# Antibody Fv variants against a DUF3568 domain-containing protein

The target is a DUF3568 domain-containing protein from Francisellaceae.

Target sequence: MKLKKILTATLLATSALSLSSCWLVVAGAVGAGTVAYVDGKYSMNLDGSLNDVTNATLKAISENDNLVITKKNVAPTKTDIKGKTKVGSTDFYIEIREITKNASKVTIKFGTFGDQAMSATLMGQIQKNL

Starting heavy and light chains, each numbered sequentially: VH: EVQLVQSGAEVKKPGSSVKVSCKASGGSFSDSGISWVRQAPGQGLEWMGVIVPFYGATNYAQKFQGRVTITADESTSTAYMELSSLRSEDTAVYYCARDDEGGTTLAYWGQGTLVTVSS VL: NFMLTQPHSVSESPGKTVTISCTRSSGIIGSQNVQWYQQRPGSAPTTVIYENNKRPSGVPDRFSGSIDSSSNSASLTISGLKTEDEADYYCQSIDSARRSIVFGGGTKLTVL

Modelled complex:
Amino acid sequence: MKLKKILTATLLATSALSLSSCWLVVAGAVGAGTVAYVDGKYSMNLDGSLNDVTNATLKAISENDNLVITKKNVAPTKTDIKGKTKVGSTDFYIEIREITKNASKVTIKFGTFGDQAMSATLMGQIQKNL
Amino acid sequence: EVQLVQSGAEVKKPGSSVKVSCKASGGSFSDSGISWVRQAPGQGLEWMGVIVPFYGATNYAQKFQGRVTITADESTSTAYMELSSLRSEDTAVYYCARDDEGGTTLAYWGQGTLVTVSS
Amino acid sequence: NFMLTQPHSVSESPGKTVTISCTRSSGIIGSQNVQWYQQRPGSAPTTVIYENNKRPSGVPDRFSGSIDSSSNSASLTISGLKTEDEADYYCQSIDSARRSIVFGGGTKLTVL
């Protein structure tokens, strides 16, 4: 068994979230609910299998009339989704990686520089669908 | 330059196990998937499974579930494939291959390891 | 579970164009990316096409890939055929339901 945590502590220590008045406060722990926001990428570990989180993500996108999927790639240990917003035609991508059979990491980025508010809203809907 | 160097050829008896190593150099070992693909003499390519070393996440082809174990050691940048309960039909060249960033393309391949299973 | 079916063999003369097909038995061929690998005798495979129609660095532009939705197939096209192109060629895609890599059966290309 691999004991290293992705993370966790290291990535979160470099997260801009601790330096901003971000409405998503990270406590520095590893596991579900921990948010990292680095280089415009909004990441969270979710309690769910790769397939369950993938399905919750697809459902969250379908529930948002502003989001259109342009490409979906399902790989053996990850899912990649690319799309555009209808308003503004902003590119977005979502990467879902398997961590364990019951844990997945979701990374969201809207546009070239990221959009923390849009990413957090979409992540919240994904979590609601789990 | 990404390179994958595999352990040498092996001759095994039916019912035994084999463990093939794949040492990676160049590029990042931890984030990329390392897949194992075999090719029986005169036959096509057959995917066996994958590991992502950083996460330890594995996925095995259904045909090999229960007989194959794929592991990785980040300290030595080495992946391993162990196949148990060997049969003559397991005689093949076994390749390791490293994913591209998308996880769907086997971008870099090792030289192959011949495993011969004979009674 | 789906299969990727390739012709067992194809042949063509140097300088001509050959097309190798890869037909998906169920589901839609373009729903997942298709890759193509070249394998010369005694060697490991190498990638000649990824993401349906992209070439890795170092692969000549006479290699091209395409998807045909009407026949539910992918194709590898090699123009200006050279004797060094004589090899086995495999298509590959993903079974999304099983999250598994699937190879086609392979095509032996003979350059006469």
């Amino acid at each position: 068994m691999k004991l290293k945590k992705i993370l966790t502590a290291t990535l979160l220590a470099t997260s801009a979230l601790s330096l901003s008045s971000c409405w998503l406060v990270v406590a520095g722990a590893v596991g579900a609910g921990t948010v990292a926001y680095v280089d415009g990428k909004y990441s969270m570990n979710l309690d769910g299998s790769l397939n369950d989180v993938t399905n919750a993500t697809l459902k969250a996108i379908s529930e948002n009339d502003n989001l259109v999927i342009t490409k979906k790639n399902v790989a053996p240990t990850k899912t990649d989704i690319k799309g555009k917003t209808k308003v503004g035609s902003t590119d977005f991508y979502i990467e879902i990686r398997e961590i364990t059979k019951n844990a997945s990491k979701v990374t969201i980025k809207f546009g070239t520089f990221g959009d923390q508010a849009m990413s957090a809203t979409l992540m919240g809907q994904i979590q609601k669908n789990l | 330059e990404v390179q994958l160097v595999q352990s040498g050829a092996e001759v095994k008896k039916p019912g035994s196990s084999v463990k093939v190593s794949c040492k990676a150099s160049g590029g990042s070992f931890s984030d990329s998937g390392i897949s194992w693909v075999r090719q029986a003499p005169g036959q096509g390519l057959e995917w066996m499974g994958v590991i992502v070393p950083f996460y330890g996440a594995t996925n095995y082809a259904q045909k090999f579930q229960g007989r194959v174990t794929i592991t990785a050691d980040e300290s030595t940048s080495t992946a391993y494939m162990e196949l148990s309960s060997l049969r003559s039909e397991d005689t093949a060249v076994y390749y390791c291959a490293r994913d591209d960033e998308g996880g769907t393309t086997l971008a870099y391949w090792g030289q192959g390891t011949l495993v011969t299973v004979s009674s | 579970n789906f299969m990727l079916t390739q012709p067992h063999s194809v042949s063509e003369s140097p300088g001509k164009t050959v097309t190798i097909s890869c037909t998906r038995s169920s589901g839609i061929i373009g729903s997942q990316n298709v890759q193509w690998y070249q394998q010369r005798p005694g060697s490991a495979p190498t990638t000649v096409i990824y993401e349906n129609n992209k070439r890795p660095s170092g692969v000549p532009d006479r290699f091209s890939g395409s998807i045909d939705s009407s026949s539910n197939s992918a194709s590898l096209t090699i123009s200006g055929l050279k004797t060094e192109d004589e090899a086995d060629y495999y298509c590959q895609s993903i079974d999304s339901a099983r999250r598994s890599i699937v190879f086609g059966g392979g095509t032996k290309l003979t350059v006469l």

All structures and outcomes here are computed predictions, and none has been measured.

## 1. Heavy Val52 to Glu

With heavy Val52 changed to Glu, the design scores far above the starting sequence. This CDR-H2 valine rests against target Thr77, whereas glutamate forms a salt bridge with target Arg97. The gain probably comes from pairing that basic strand residue with a longer, negatively charged side chain. This design becomes the parent sequence.

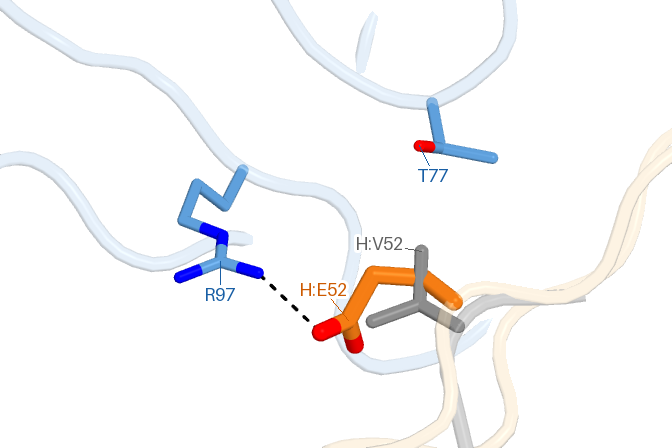
Heavy Val52 to Glu beside target Thr77 and Arg97, with the old side chain gray, the new one orange and target residues blue. Dashes in these pictures mark polar contacts in a single prediction; the text counts only contacts that most of the models share.

## 2. Heavy Phe54 to Ile

Heavy Phe54 to Ile, also in CDR-H2, scores about level with the parent sequence. The phenylalanine has no consistent target contact in the parent, and isoleucine only grazes target Arg97. Neither hydrophobic side chain appears to contribute much, and Phe54 stays.

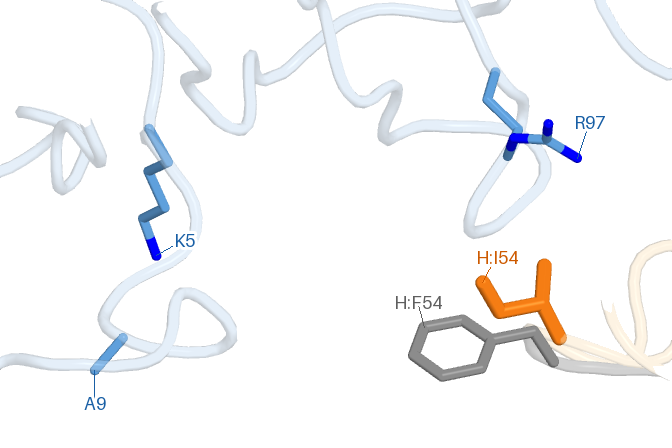
Heavy Phe54 to Ile, with target Lys5, Ala9 and Arg97.

## 3. Heavy Thr104 to Val

The CDR-H3 substitution heavy Thr104 to Val scores far below the parent sequence. Threonine lies against target Ala75, but the variant is modelled in a different pose, with valine against target Asp39. The two side chains are similar in size, so replacing a hydroxyl with a methyl may disturb the loop, although the contacts do not show how. Thr104 is retained.

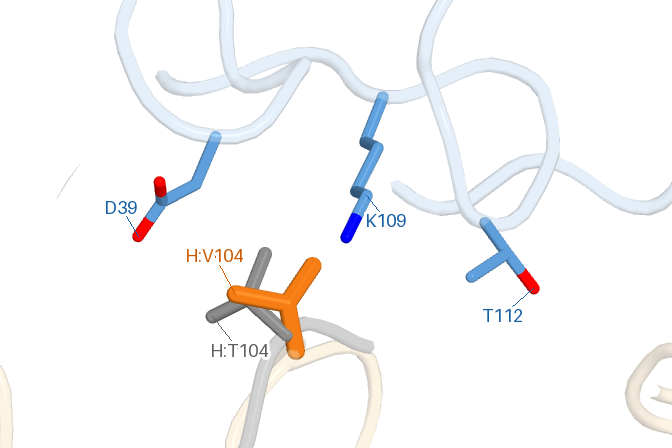
Heavy Thr104 to Val near target Asp39, Lys109 and Thr112, with the old binder laid onto the new pose.

## 4. Light Asn33 to Asp

Changing light Asn33 to Asp in CDR-L1 gives a design that scores above the parent sequence. Asparagine only brushes target Lys71 and Asn73, while aspartate makes a salt bridge to the first and a hydrogen bond to the second. Neighbouring light Gln32 gains a hydrogen bond to the backbone of target Lys72 and contact with Val74, though heavy Thr104 loses target Ala75. Adding a negative charge without adding bulk seems to suit this lysine-bearing strand. The substitution is carried forward.

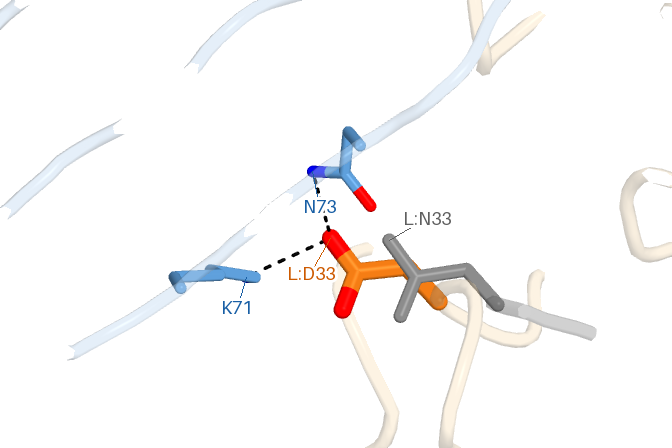
Light Asn33 to Asp, with target Lys71 and Asn73.

## 5. Heavy Tyr55 to Phe and heavy Asp99 to Asn

Together, heavy Tyr55 to Phe in CDR-H2 and heavy Asp99 to Asn in CDR-H3 score far below the parent sequence. In the parent, Tyr55 sits against target Arg97 and Ile99, and Asp99 has no stable contact with the target. The variant cannot be placed reliably, so its contacts are unknown, and this design alone cannot separate the two substitutions. Neither is kept.

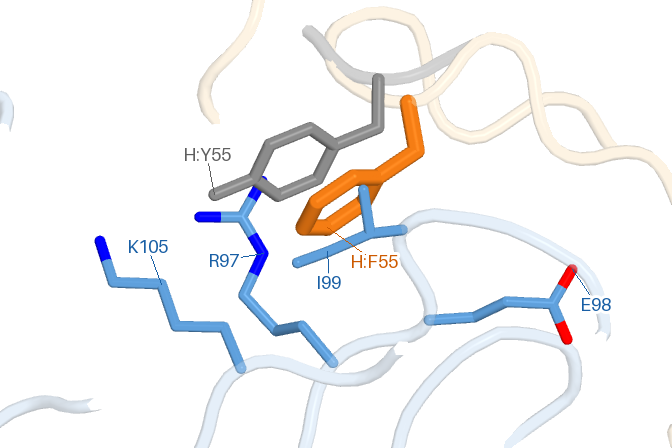
Heavy Tyr55 to Phe near target Arg97, Glu98, Ile99 and Lys105, with the variant laid onto the parent's pose.

## 6. Light Arg99 to Gly

Light Arg99 to Gly, in CDR-L3, scores far below the parent sequence. The arginine lies along target Leu50, Val74, Ala75 and Pro76, and hydrogen-bonds to Asn51, Thr54, Thr79 and the backbone of Ala75 and Lys78. Glycine has no side chain to do this work, and no dependable binding arrangement emerges. The arginine, which stays, appears to be an anchor joining a target helix to the nearby strands and loop.

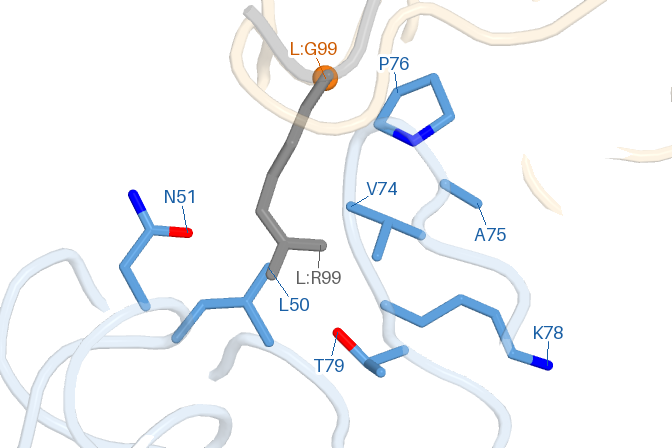
Light Arg99 to Gly laid onto the parent's pose, with target Leu50, Asn51, Val74, Ala75, Pro76, Lys78 and Thr79.

## 7. Heavy Tyr55 to Phe

On its own, heavy Tyr55 to Phe scores on a par with the parent sequence. Both rings meet target Arg97 and Ile99, so the hydroxyl seems dispensable. This points to heavy Asp99 to Asn, alone or in combination, as the cause of the drop in design 5. That aspartate may help shape CDR-H3 from within the antibody. The parent sequence is unchanged.

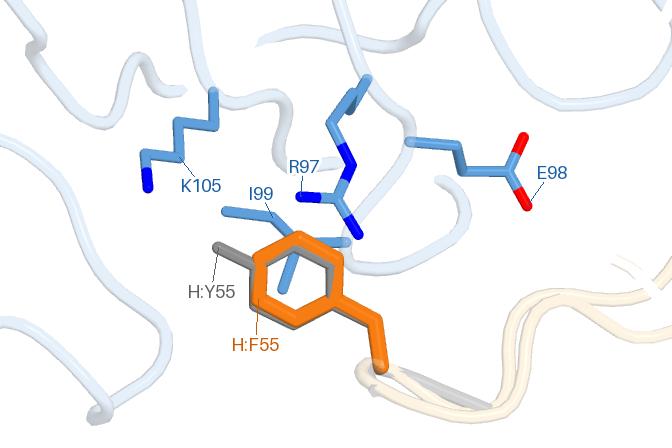
Heavy Tyr55 to Phe, with target Arg97, Glu98, Ile99 and Lys105.

## 8. Heavy Gly102 to Ser and light Ile101 to Phe

A design combining heavy Gly102 to Ser in CDR-H3 with light Ile101 to Phe in CDR-L3 scores above the parent sequence. Serine, like glycine, only skims target Ala75, Lys78 and Asp80. Phenylalanine settles against target Pro76, which isoleucine scarcely reaches. Elsewhere, light Asp33 adds packing against target Lys71 and Asn73 and a backbone hydrogen bond to Asn73, while light Gln32 loses its packing against target Val74.

Aromatic rings often pair well with proline, which offers a plausible explanation, but neither substitution is tested alone and the gain belongs to the pair. Both enter the parent sequence.

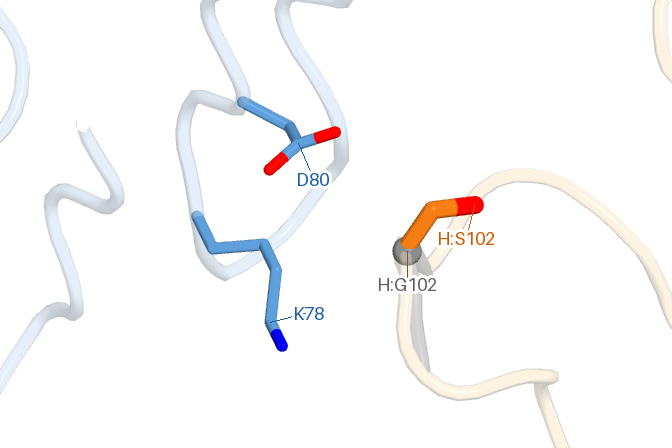
Heavy Gly102 to Ser near target Lys78 and Asp80, with the old binder laid onto the new pose.

## 9. Heavy Tyr55 to Phe and light Arg99 to Asn

Heavy Tyr55 to Phe, paired with light Arg99 to Asn, scores far below the parent sequence. Phe55 keeps target Ile99 but loses Arg97. The short asparagine reaches only target Pro76 and makes none of the arginine's hydrogen bonds. Light Gln32 also loses its bond to the backbone of target Lys72, and light Asp33 its packing against Lys71, although light Lys54 no longer sits close to that like charge. Given designs 6 and 7, losing the arginine is the likelier cause. Both substitutions are dropped.

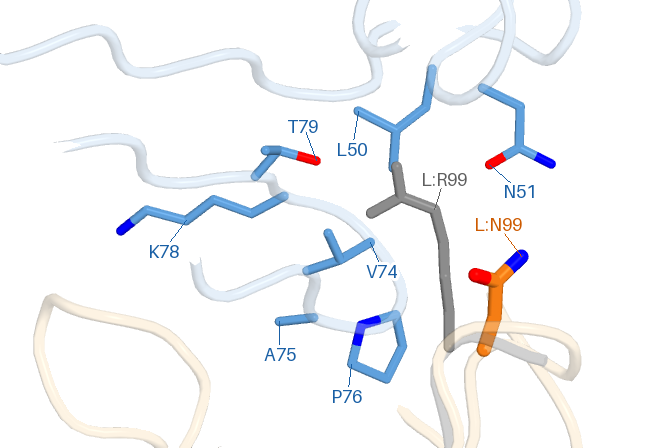
Light Arg99 to Asn, with target Leu50, Asn51, Val74, Ala75, Pro76, Lys78 and Thr79.

## 10. Heavy Glu101 to Asp

The design with heavy Glu101 changed to Asp scores about the same as the parent sequence. Either CDR-H3 residue hydrogen-bonds to target Lys78 through its own backbone, which probably explains why shortening the side chain matters little. Glu101 remains.

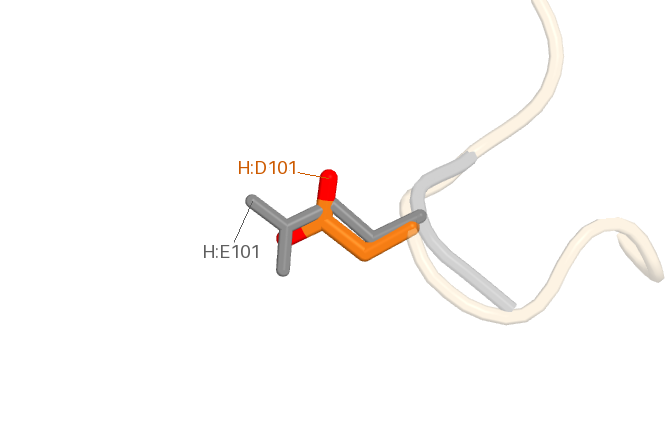
Heavy Glu101 to Asp, with no target residue close enough to be drawn.

## 11. Light Arg99 to Tyr

When light Arg99 is changed to Tyr, the design scores far below the parent sequence. The ring contacts target Leu50, Asn51, Val74 and Pro76, and heavy Val50 gains contact with target Thr77. Of the arginine's hydrogen bonds, however, only the one to target Asn51 survives. Filling the space is apparently not enough: the site seems to need a guanidinium group, which donates hydrogen bonds in several directions. Arg99 is kept.

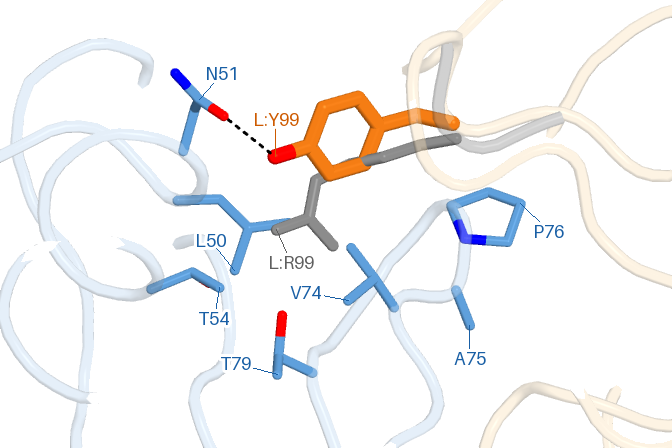
Light Arg99 to Tyr, with target Leu50, Asn51, Thr54, Val74, Ala75, Pro76 and Thr79.

## 12. Heavy Val50 to Leu

In CDR-H2, heavy Val50 to Leu scores below the parent sequence. Leucine keeps valine's contact with target Pro76 and adds Thr77. Heavy Ala57 also gains target Thr77 and light Gln32 gains Val74, while target Lys71 loses both its packing with light Asp33 and its closeness to light Lys54. The larger side chain may nudge the interface out of its preferred fit, but these mixed changes give no clear explanation. Val50 stays.

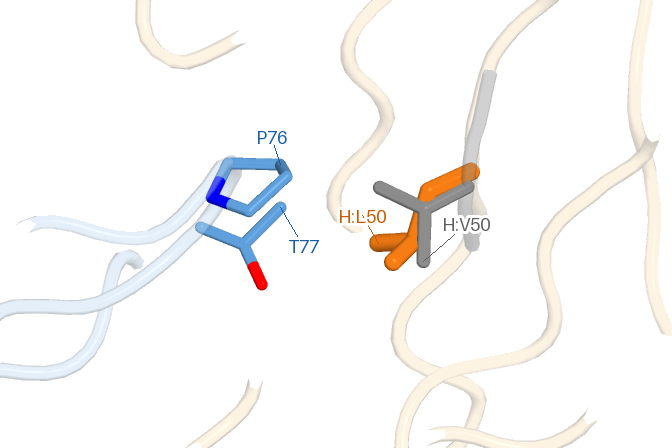
Heavy Val50 to Leu, with target Pro76 and Thr77.

## 13. Heavy Thr58 to Ile

Heavy Thr58 to Ile scores roughly even with the parent sequence. This CDR-H2 threonine bonds through its backbone to target Lys101, whereas isoleucine makes only glancing contact with Glu98 and Lys101. Heavy Ala57 picks up target Thr77, so the lost bond may be minor or offset. The substitution is not adopted.

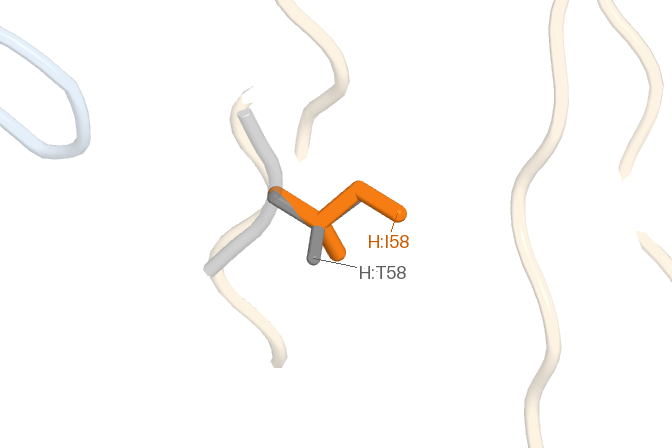
Heavy Thr58 to Ile, with no target residue near enough to appear.

## 14. Heavy Gly103 to Gln

With heavy Gly103 changed to Gln in CDR-H3, the design scores neither clearly above nor below the parent sequence. Glycine hardly meets the target, while glutamine lies along target Ala75 through Lys78 and hydrogen-bonds to the side chain and backbone of Thr77. In exchange, heavy Glu52 loses its packing against target Thr77, and light Gln32 loses its contacts with target Lys72 and Asn73. The gains and losses may cancel, and Gly103 is retained.

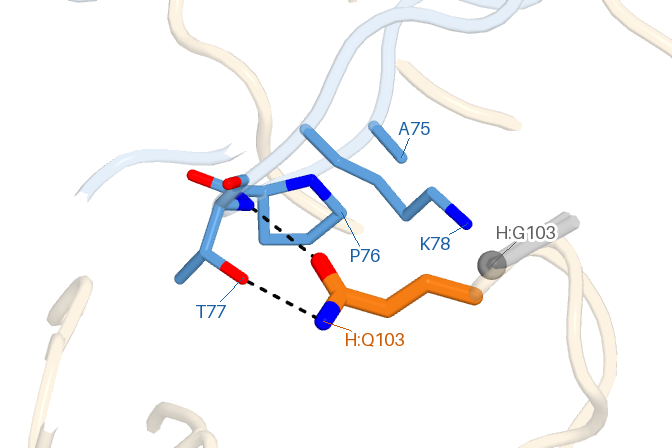
Heavy Gly103 to Gln, with target Ala75, Pro76, Thr77 and Lys78.

## Final sequence and target preferences

Design 8 is the best overall. It carries heavy Val52 to Glu, heavy Gly102 to Ser, light Asn33 to Asp and light Ile101 to Phe, scores far above the start, and has a confidently predicted interface.

Final sequence: VH: EVQLVQSGAEVKKPGSSVKVSCKASGGSFSDSGISWVRQAPGQGLEWMGVIEPFYGATNYAQKFQGRVTITADESTSTAYMELSSLRSEDTAVYYCARDDESGTTLAYWGQGTLVTVSS VL: NFMLTQPHSVSESPGKTVTISCTRSSGIIGSQDVQWYQQRPGSAPTTVIYENNKRPSGVPDRFSGSIDSSSNSASLTISGLKTEDEADYYCQSIDSARRSFVFGGGTKLTVL

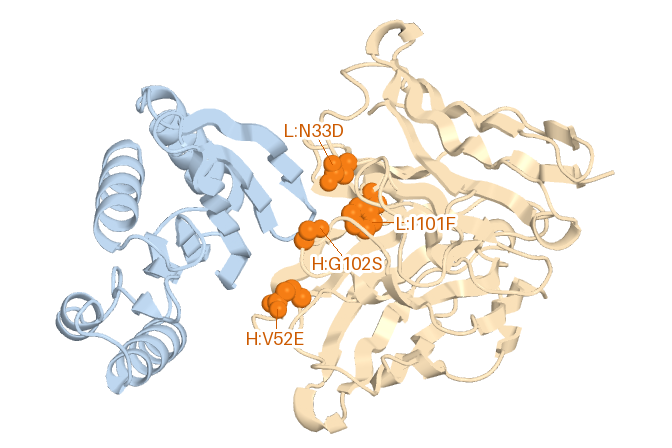
The final complex, with the target pale blue, the binder pale orange and side chains that differ from the start as orange spheres.

The predictions favor a binder that surrounds target Val74 through Thr77 and offers acidic partners to the basic residues on either side: heavy Glu52 for target Arg97, and light Asp33, alongside light Glu51, for target Lys71. At light position 99 they favor arginine, whose packing and hydrogen bonds are unmatched by glycine, asparagine or tyrosine. Target Pro76 sits against hydrophobic heavy Trp47, heavy Val50 and light Phe101, the last tested only together with heavy Ser102. Either tyrosine or phenylalanine serves at heavy position 55, and the substitutions tried at heavy positions 54, 58, 101 and 103 make little difference.

For predicted binding, the changes to avoid are replacing light Arg99, enlarging heavy Val50 to Leu, changing heavy Thr104 to Val and, probably, neutralizing heavy Asp99.